# A nanobody against CcmL, substitution by substitution

The starting design is a 126-residue nanobody that lays CDR2 and CDR3 across a largely hydrophobic patch of strands and loops on its target, the carbon dioxide concentrating mechanism protein CcmL from Bacillota. All structures and effects on binding here come from computation, not experiment.

Target: MFIAKVVGNVVATRKNDTLVGYKLMIIQPINAKGEKVRNESVAADYVGAGIGELVLVGSGSSVRVEDDRKSSVIDLAIIGIIDDLIV

Starting design: EVQLVESGGGLVQPGGSLRLSCAASGRTLSNDIMAWYRQAPGKGRELVAGIITDDIIFYADSVKGRFTISRDNAKNTLYLQMNSLRPEDTAVYYCAARRLSSFVGRLFKPSNFDYWGQGTLVTVSS

Backbone model:
């Protein structure tokens, strides 16, 4: 788990029903001082985060949804929004 | 039955220190998001500090550098070390907990917390 800032969303040019129900967001990992610590990555948005928001990002099997999507491999997910806090 | 019980509040002079404790029973804290909130008279409840993991910790800007949140999983207890206390820190302090596995949007929105303590009063006065 790590903190990140939402910096954009993925613009899809194809219609693919298998992606319906998830937004893909571009996130910038940051440290406690708000400094960039790694390159931008793509995460599935489970919580409806907006661009500019500070978020908690989970990775690996701990972020997989326990439902009929268990065959889906989502490596990074936004699992919470952190508002009204200073990093 | 989950219970959170705060202790360690009291009267202290400006510049003083206090350590608040929040003892939990009926639930292991290690998988919970936990926070300290405070409420001054006539004001809304505000976030003071939050802990998601021992490495992911957040503070309100007004307390950063002065307050330290920590958790002792062996004692099932959350702490708030308050240093360099100011009169504006006067409030009732509440401990709160919620499950990490819940994918609810705002992590530290008070309405998203399942369990609350009764509060402990901190008064900072000359």
């Amino acid at each position: 788990m790590f903190i990140a800032k939402v910096v954009g969303n993925v613009v899809a040019t194809r219609k693919n029903d298998t992606l319906v129900g998830y937004k893909l967001m571009i996130i910038q990992p940051i440290n406690a001082k708000g400094e960039k610590v790694r390159n931008e990555s793509v995460a599935a948005d489970y919580v409806g985060a907006g661009i500019g928001e500070l978020v908690l990002v989970g990775s690996g099997s701990s972020v997989r949804v326990e439902d009929d999507r268990k065959s889906s491999v989502i490596d990074l997910a936004i699992i919470g929004i952190i508002d009204d806090l200073i990093v | 039955e989950v219970q959170l019980v705060e202790s360690g509040g009291g009267l202290v002079q400006p510049g003083g220190s206090l350590r608040l404790s929040c003892a939990a029973s009926g639930r292991t804290l290690s998988n919970d998001i936990m926070a300290w909130y405070r409420q001054a008279p006539g004001k809304g409840r505000e976030l003071v500090a939050g802990i998601i993991t021992d490495d992911i910790i957040f503070y309100a800007d007004s307390v950063k550098g002065r307050f330290t949140i920590s958790r002792d999983n062996a004692k099932n207890t959350l702490y708030l070390q308050m240093n360099s206390l100011r009169p504006e820190d006067t409030a009732v302090y509440y401990c709160a907990a919620r499950r990490l596995s819940s994918f609810v949007g705002r992590l530290f929105k008070p309405s998203n917390f399942d369990y609350w303590g009764q509060g402990t009063l901190v008064t900072v006065s000359s």

Numbering runs sequentially along each chain, without an antibody scheme. In CDR3, Gly105 and Leu107 form backbone hydrogen bonds with target Ile81, while Arg106 makes salt bridges to target Glu53 and Asp83. In CDR2, Ile56 meets the target's N-terminus, and Phe58 reaches its C-terminal tail, as do framework residues Leu47, Asp61 and Lys64.

Each trial alters the reference, meaning the best binder design so far, and substitutions carry forward only when the variant outranks it.

## Trial 1: G105V

The change is G105V, in CDR3, and the predicted verdict is strongly destabilizing for binding. Gly105 bonds backbone to backbone with target Ile81, whereas the valine variant has no reliable placement. A branched side chain may be awkward where the chains approach so closely.

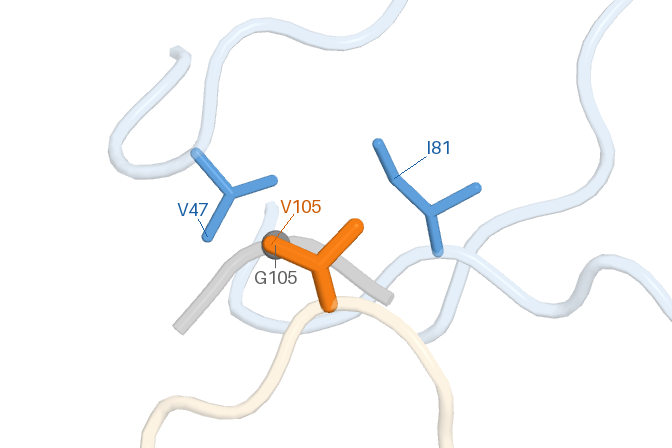
G105V beside target Val47 and Ile81, with the old residue gray, the new one orange and the target's residues blue. Each close-up shows one of several predicted models, with close polar atoms joined by dashes; the discussion ignores those that don't recur across predictions.

## Trial 2: F58L

Evaluated in the model, F58L in CDR2 helps binding. Leucine keeps the ring's contacts with target Ile82, Leu85 and Val87 but gives up Ile3. A smaller, more flexible hydrophobe perhaps settles more easily among these aliphatic side chains. This variant becomes the reference.

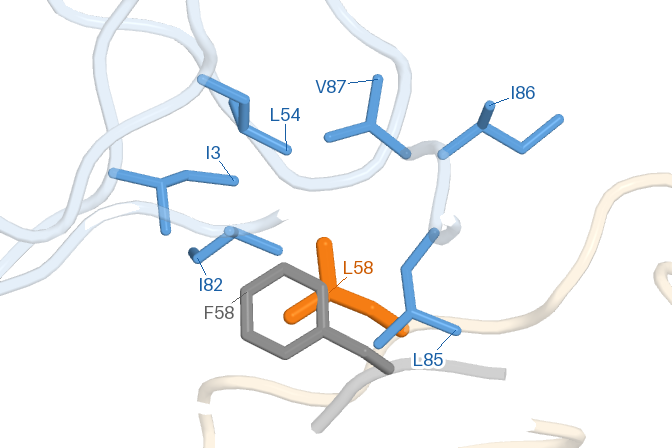
F58L among target Ile3, Ile82, Leu85 and Val87.

## Trial 3: G105D and F108V

Predicted binding by the G105D, F108V variant trails the reference badly. The model cannot dock it with confidence. Aspartate brings charge beside the backbone pairing, and valine shortens a side chain that covers target Ile82 and Leu85, so either could be responsible.

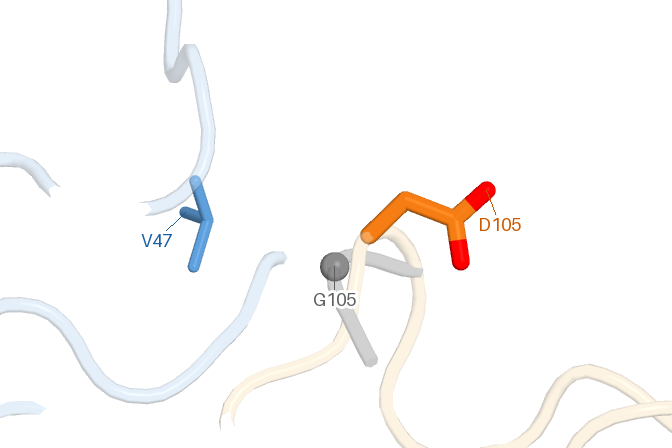
G105D near target Val47.

## Trial 4: G105R and L107F

If G105R and L107F are applied, binding is expected to fall sharply. Binder Leu107 normally nestles against target Leu56, Gly80 and Ile82, but no dependable complex emerges here. Enlarging both residues that bond to target Ile81 plausibly crowds the strand.

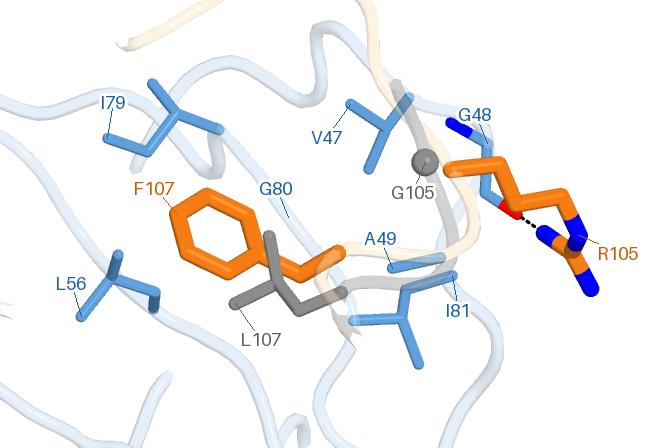
G105R and L107F with target Val47, Leu56, Gly80 and Ile81.

## Trial 5: L100F and G105L

The pair L100F and G105L is computed to be strongly destabilizing for binding. In the reference, Leu100 rests on target Met1; the variant's position is uncertain. Losing glycine again is suspicious, but its effect cannot be separated from that of the added ring.

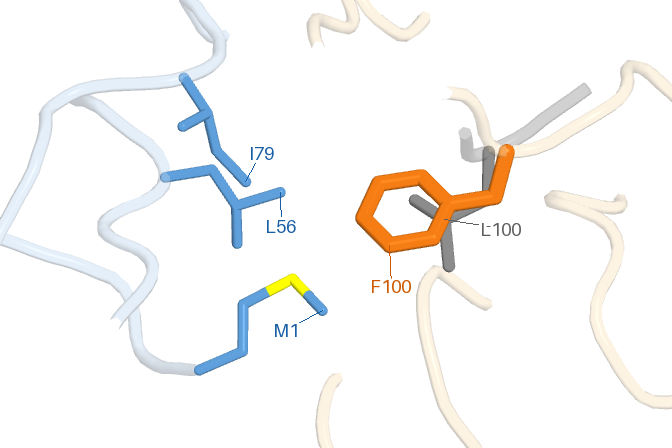
L100F near target Met1, Leu56 and Ile79.

## Trial 6: L58F and F103L

Evaluated together, L58F and F103L hurt predicted binding severely and leave no well-defined complex. Restoring Phe58 makes this simply the starting design plus F103L, which implicates position 103 in the lost docking. Leucine probably cannot replace the ring's broad contact with target Tyr46 and Ile79.

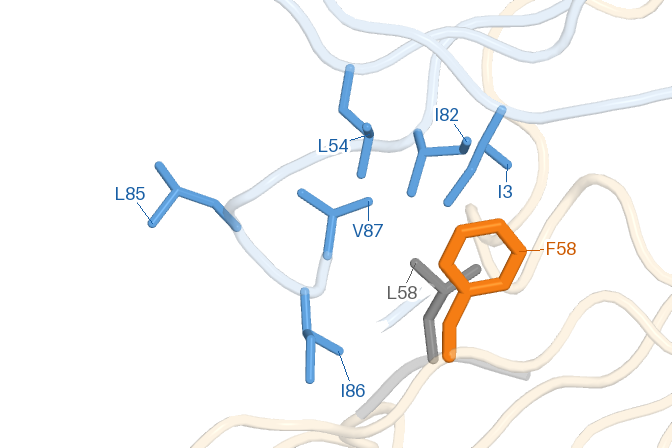
L58F among target Ile3, Ile82, Leu85 and Val87.

## Trial 7: G105V and R106Y

Modelled binding by the G105V, R106Y variant trails the reference. Val105 keeps the backbone bond to target Ile81 and touches Val47, so valine can fit in some settings. Tyr106 still lies against target Ile81 but forfeits the salt bridges to Glu53 and Asp83, a likely cost, and binder Phe103 loses target Ile79. The contacts do not explain why this setback is milder than that of G105V alone.

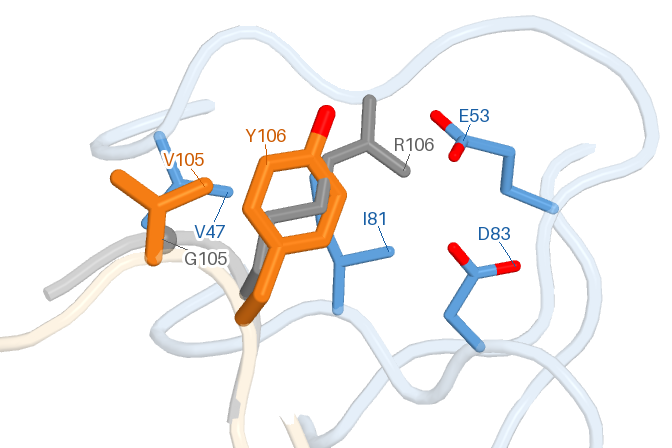
G105V and R106Y with target Val47, Glu53, Ile81 and Asp83.

## Trial 8: Y59R and R106L

With Y59R and R106L applied, predicted binding drops steeply, and the binder finds no convincing seat. In the reference, Tyr59 bonds to target Ile86 through its backbone, which arginine could also do. Leucine at 106 cannot pair with the target's acids, making it the likelier, though unproven, cause.

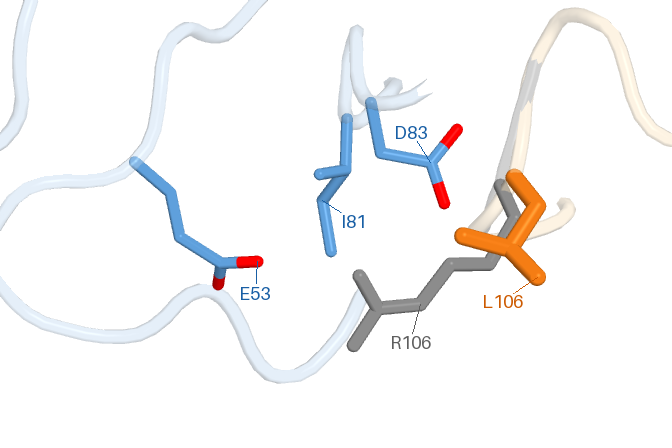
R106L beside target Glu53, Ile81 and Asp83.

## Trial 9: Y59L

For Y59L, the computed verdict is destabilizing for binding. The backbone bond to target Ile86 gives way to a glancing contact, binder Lys64 leaves that same residue, and binder Phe108 leaves target Leu85. The side chain at 59 therefore seems to influence how the binder meets the tail.

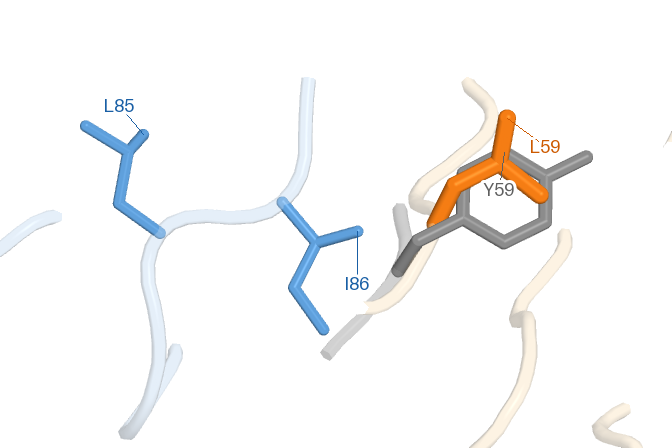
Y59L beside target Leu85 and Ile86.

## Trial 10: I52M and F108I

In the model, I52M with F108I hurts binding greatly. The reference sets Ile52 against target Leu56 and Ile82, and Phe108 against target Ile82 and Leu85; the variant cannot be placed reliably. Both replacements are hydrophobic, which suggests that shape also matters around Ile82.

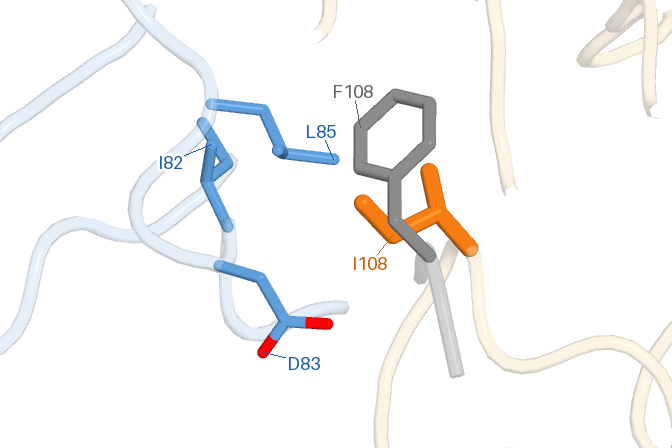
F108I with target Ile82, Asp83 and Leu85.

## Trial 11: F103R and L107P

The F103R, L107P variant falls far behind the reference in predicted binding, with no trustworthy bound arrangement. Arginine puts charge where a ring meets target Tyr46 and Ile79. Proline lacks an amide hydrogen and could disrupt pairing with target Ile81. Either might suffice.

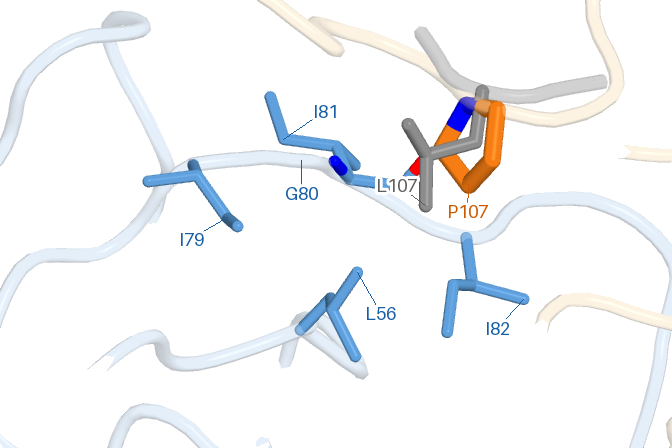
L107P laid onto the earlier design's pose, with target Leu56, Gly80, Ile81 and Ile82.

## Trial 12: T53V and Y59R

If T53V and Y59R are applied in CDR2, binding is predicted to go up. Arg59 retains the backbone bond to target Ile86, Val53 loses threonine's faint touch on target Met1, and binder Lys64 loses its hydrogen bond to target Val87. These contacts do not explain the gain, and neither substitution can take sole credit. Both enter the reference.

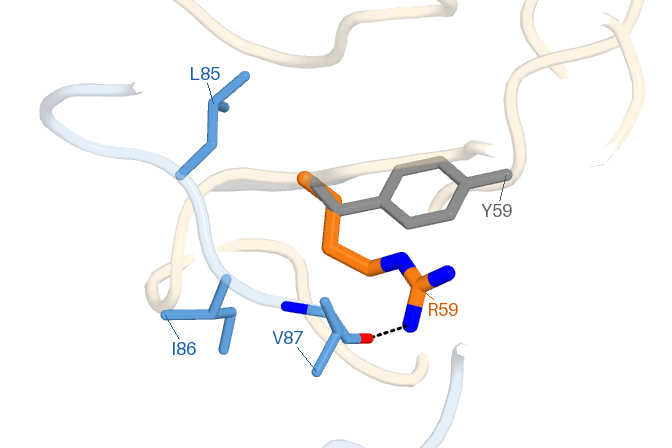
Y59R alongside target Leu85, Ile86 and Val87.

## Trial 13: F108V

On its own, F108V is predicted to be strongly destabilizing for binding, and the docking becomes uncertain. Valine is presumably too short to span target Ile82 and Leu85 as phenylalanine does. This time the loss belongs to position 108 alone.

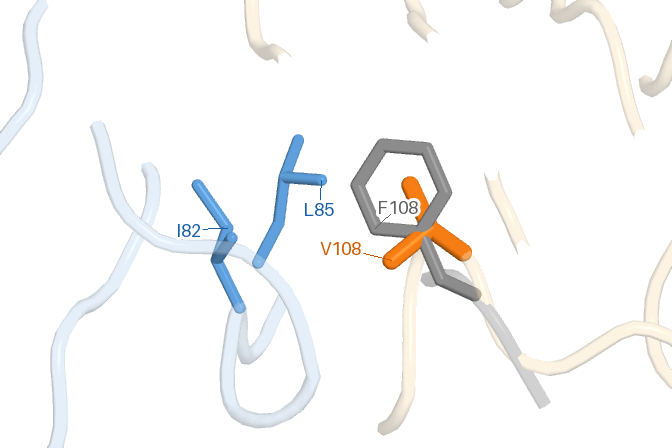
F108V next to target Ile82 and Leu85.

## Trial 14: I56L

When evaluated, I56L hurts modelled binding. In the reference, Ile56 lies against target Phe2 and Ile3, whereas leucine only grazes Ile3. The two side chains are isomers, so the position of the branch probably determines the fit.

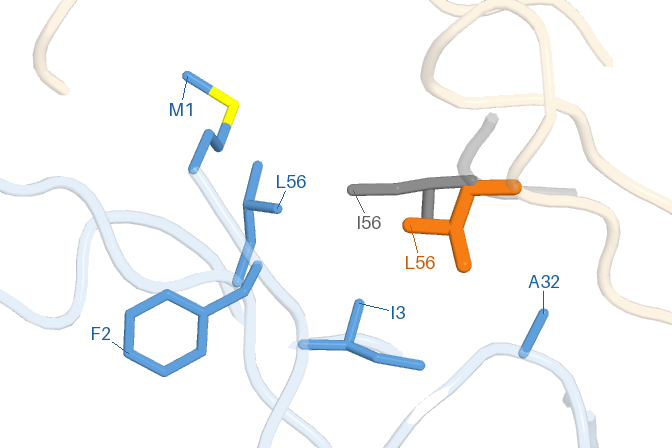
I56L near target Met1, Phe2 and Ile3.

## Trial 15: L100Y and G105E

Computed binding by the L100Y, G105E variant lags far behind the reference. Yet Tyr100 keeps target Met1 and adds Ile79, and Glu105 preserves the bond to target Ile81. The contacts show no obvious fault, although partly burying a carboxylate or hydroxyl could be costly.

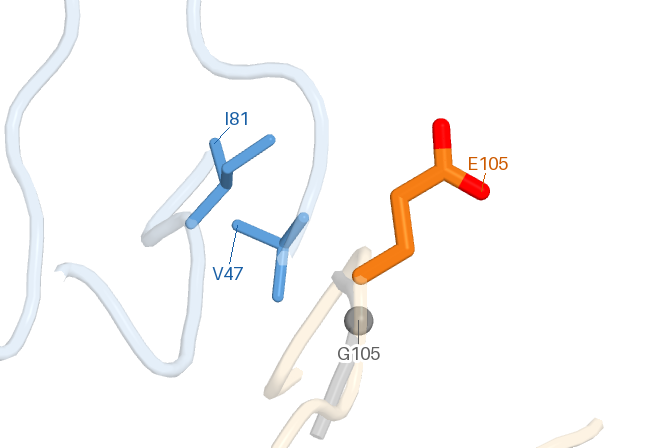
G105E beside target Val47 and Ile81.

## Trial 16: G105W and L107G

Apply G105W and L107G, and expected binding plunges. No credible complex is found. Tryptophan adds bulk beside target Ile81, while glycine removes the side chain covering target Leu56, Gly80 and Ile82, so crowding and a cavity may both contribute.

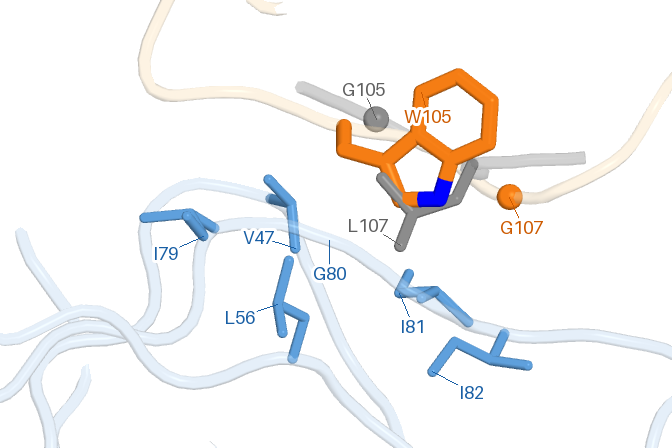
G105W and L107G laid onto the earlier design's pose, with target Val47, Leu56, Ile81 and Ile82.

## Trial 17: S102P and V104S

For S102P with V104S, the predicted verdict is stabilizing for binding. Ser102 has no consistent partner, but Pro102 sits against target Tyr46 and Val65. Val104 only brushes the target, whereas Ser104 makes a backbone hydrogen bond to target Ile79. Binder Leu100 also gains target Leu56, while binder Leu58 loses target Val87. Proline may stiffen the loop and serine may let it approach the strand, but their effects are not separated. Both are kept.

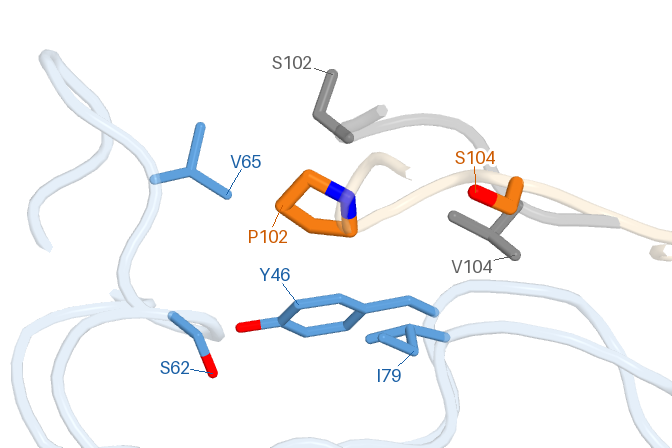
S102P and V104S with the old binder laid onto the new pose, near target Tyr46, Ser62, Val65 and Ile79.

## The resulting design

The best design comes from trial 17 and carries T53V, F58L, Y59R, S102P and V104S. Its predicted binding is far better than that of the start, and its interface is modelled with confidence.

Final design: EVQLVESGGGLVQPGGSLRLSCAASGRTLSNDIMAWYRQAPGKGRELVAGIIVDDIILRADSVKGRFTISRDNAKNTLYLQMNSLRPEDTAVYYCAARRLSPFSGRLFKPSNFDYWGQGTLVTVSS

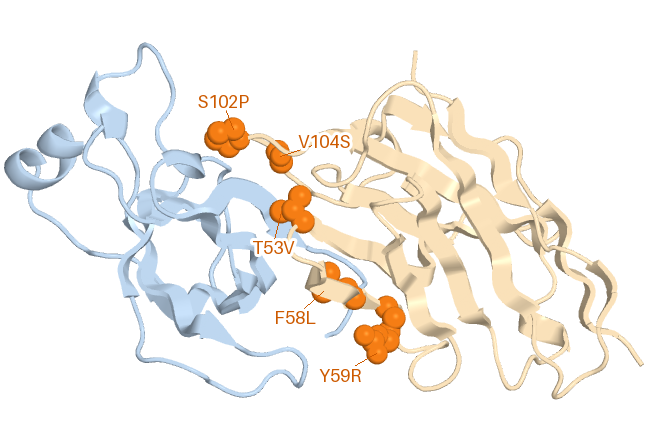
The whole final complex, with the target pale blue, the binder pale orange and side chains that differ from the start as orange spheres.

## What CcmL wants from a binder

The predictions favor a CDR3 that pairs its backbone with the target strand, through binder position 104 to Ile79 and positions 105 and 107 to Ile81. Glycine is preferred at 105: every variant replacing it ranks lower, although only valine is tried alone. Around this pairing, the favored binder has Pro102 and aromatic Phe103 on target Tyr46 and Val65, small Ser104, Leu107 on target Leu56 and Ile82, and Phe108 across target Ile82 and Leu85. Positively charged Arg106 complements target Glu53 and Asp83.

In CDR2, the models prefer isoleucine at 56 against the target's N-terminal strand, leucine over phenylalanine at 58, and a residue at 59 that preserves the backbone bond to target Ile86, as arginine does alongside Val53.

They argue against added bulk or charge at 105, smaller aliphatic replacements for the rings at 103 and 108, and leucine at 56 or 59. Removing the charge at 106 or replacing Leu107 also looks unfavorable, though that evidence comes only from paired substitutions.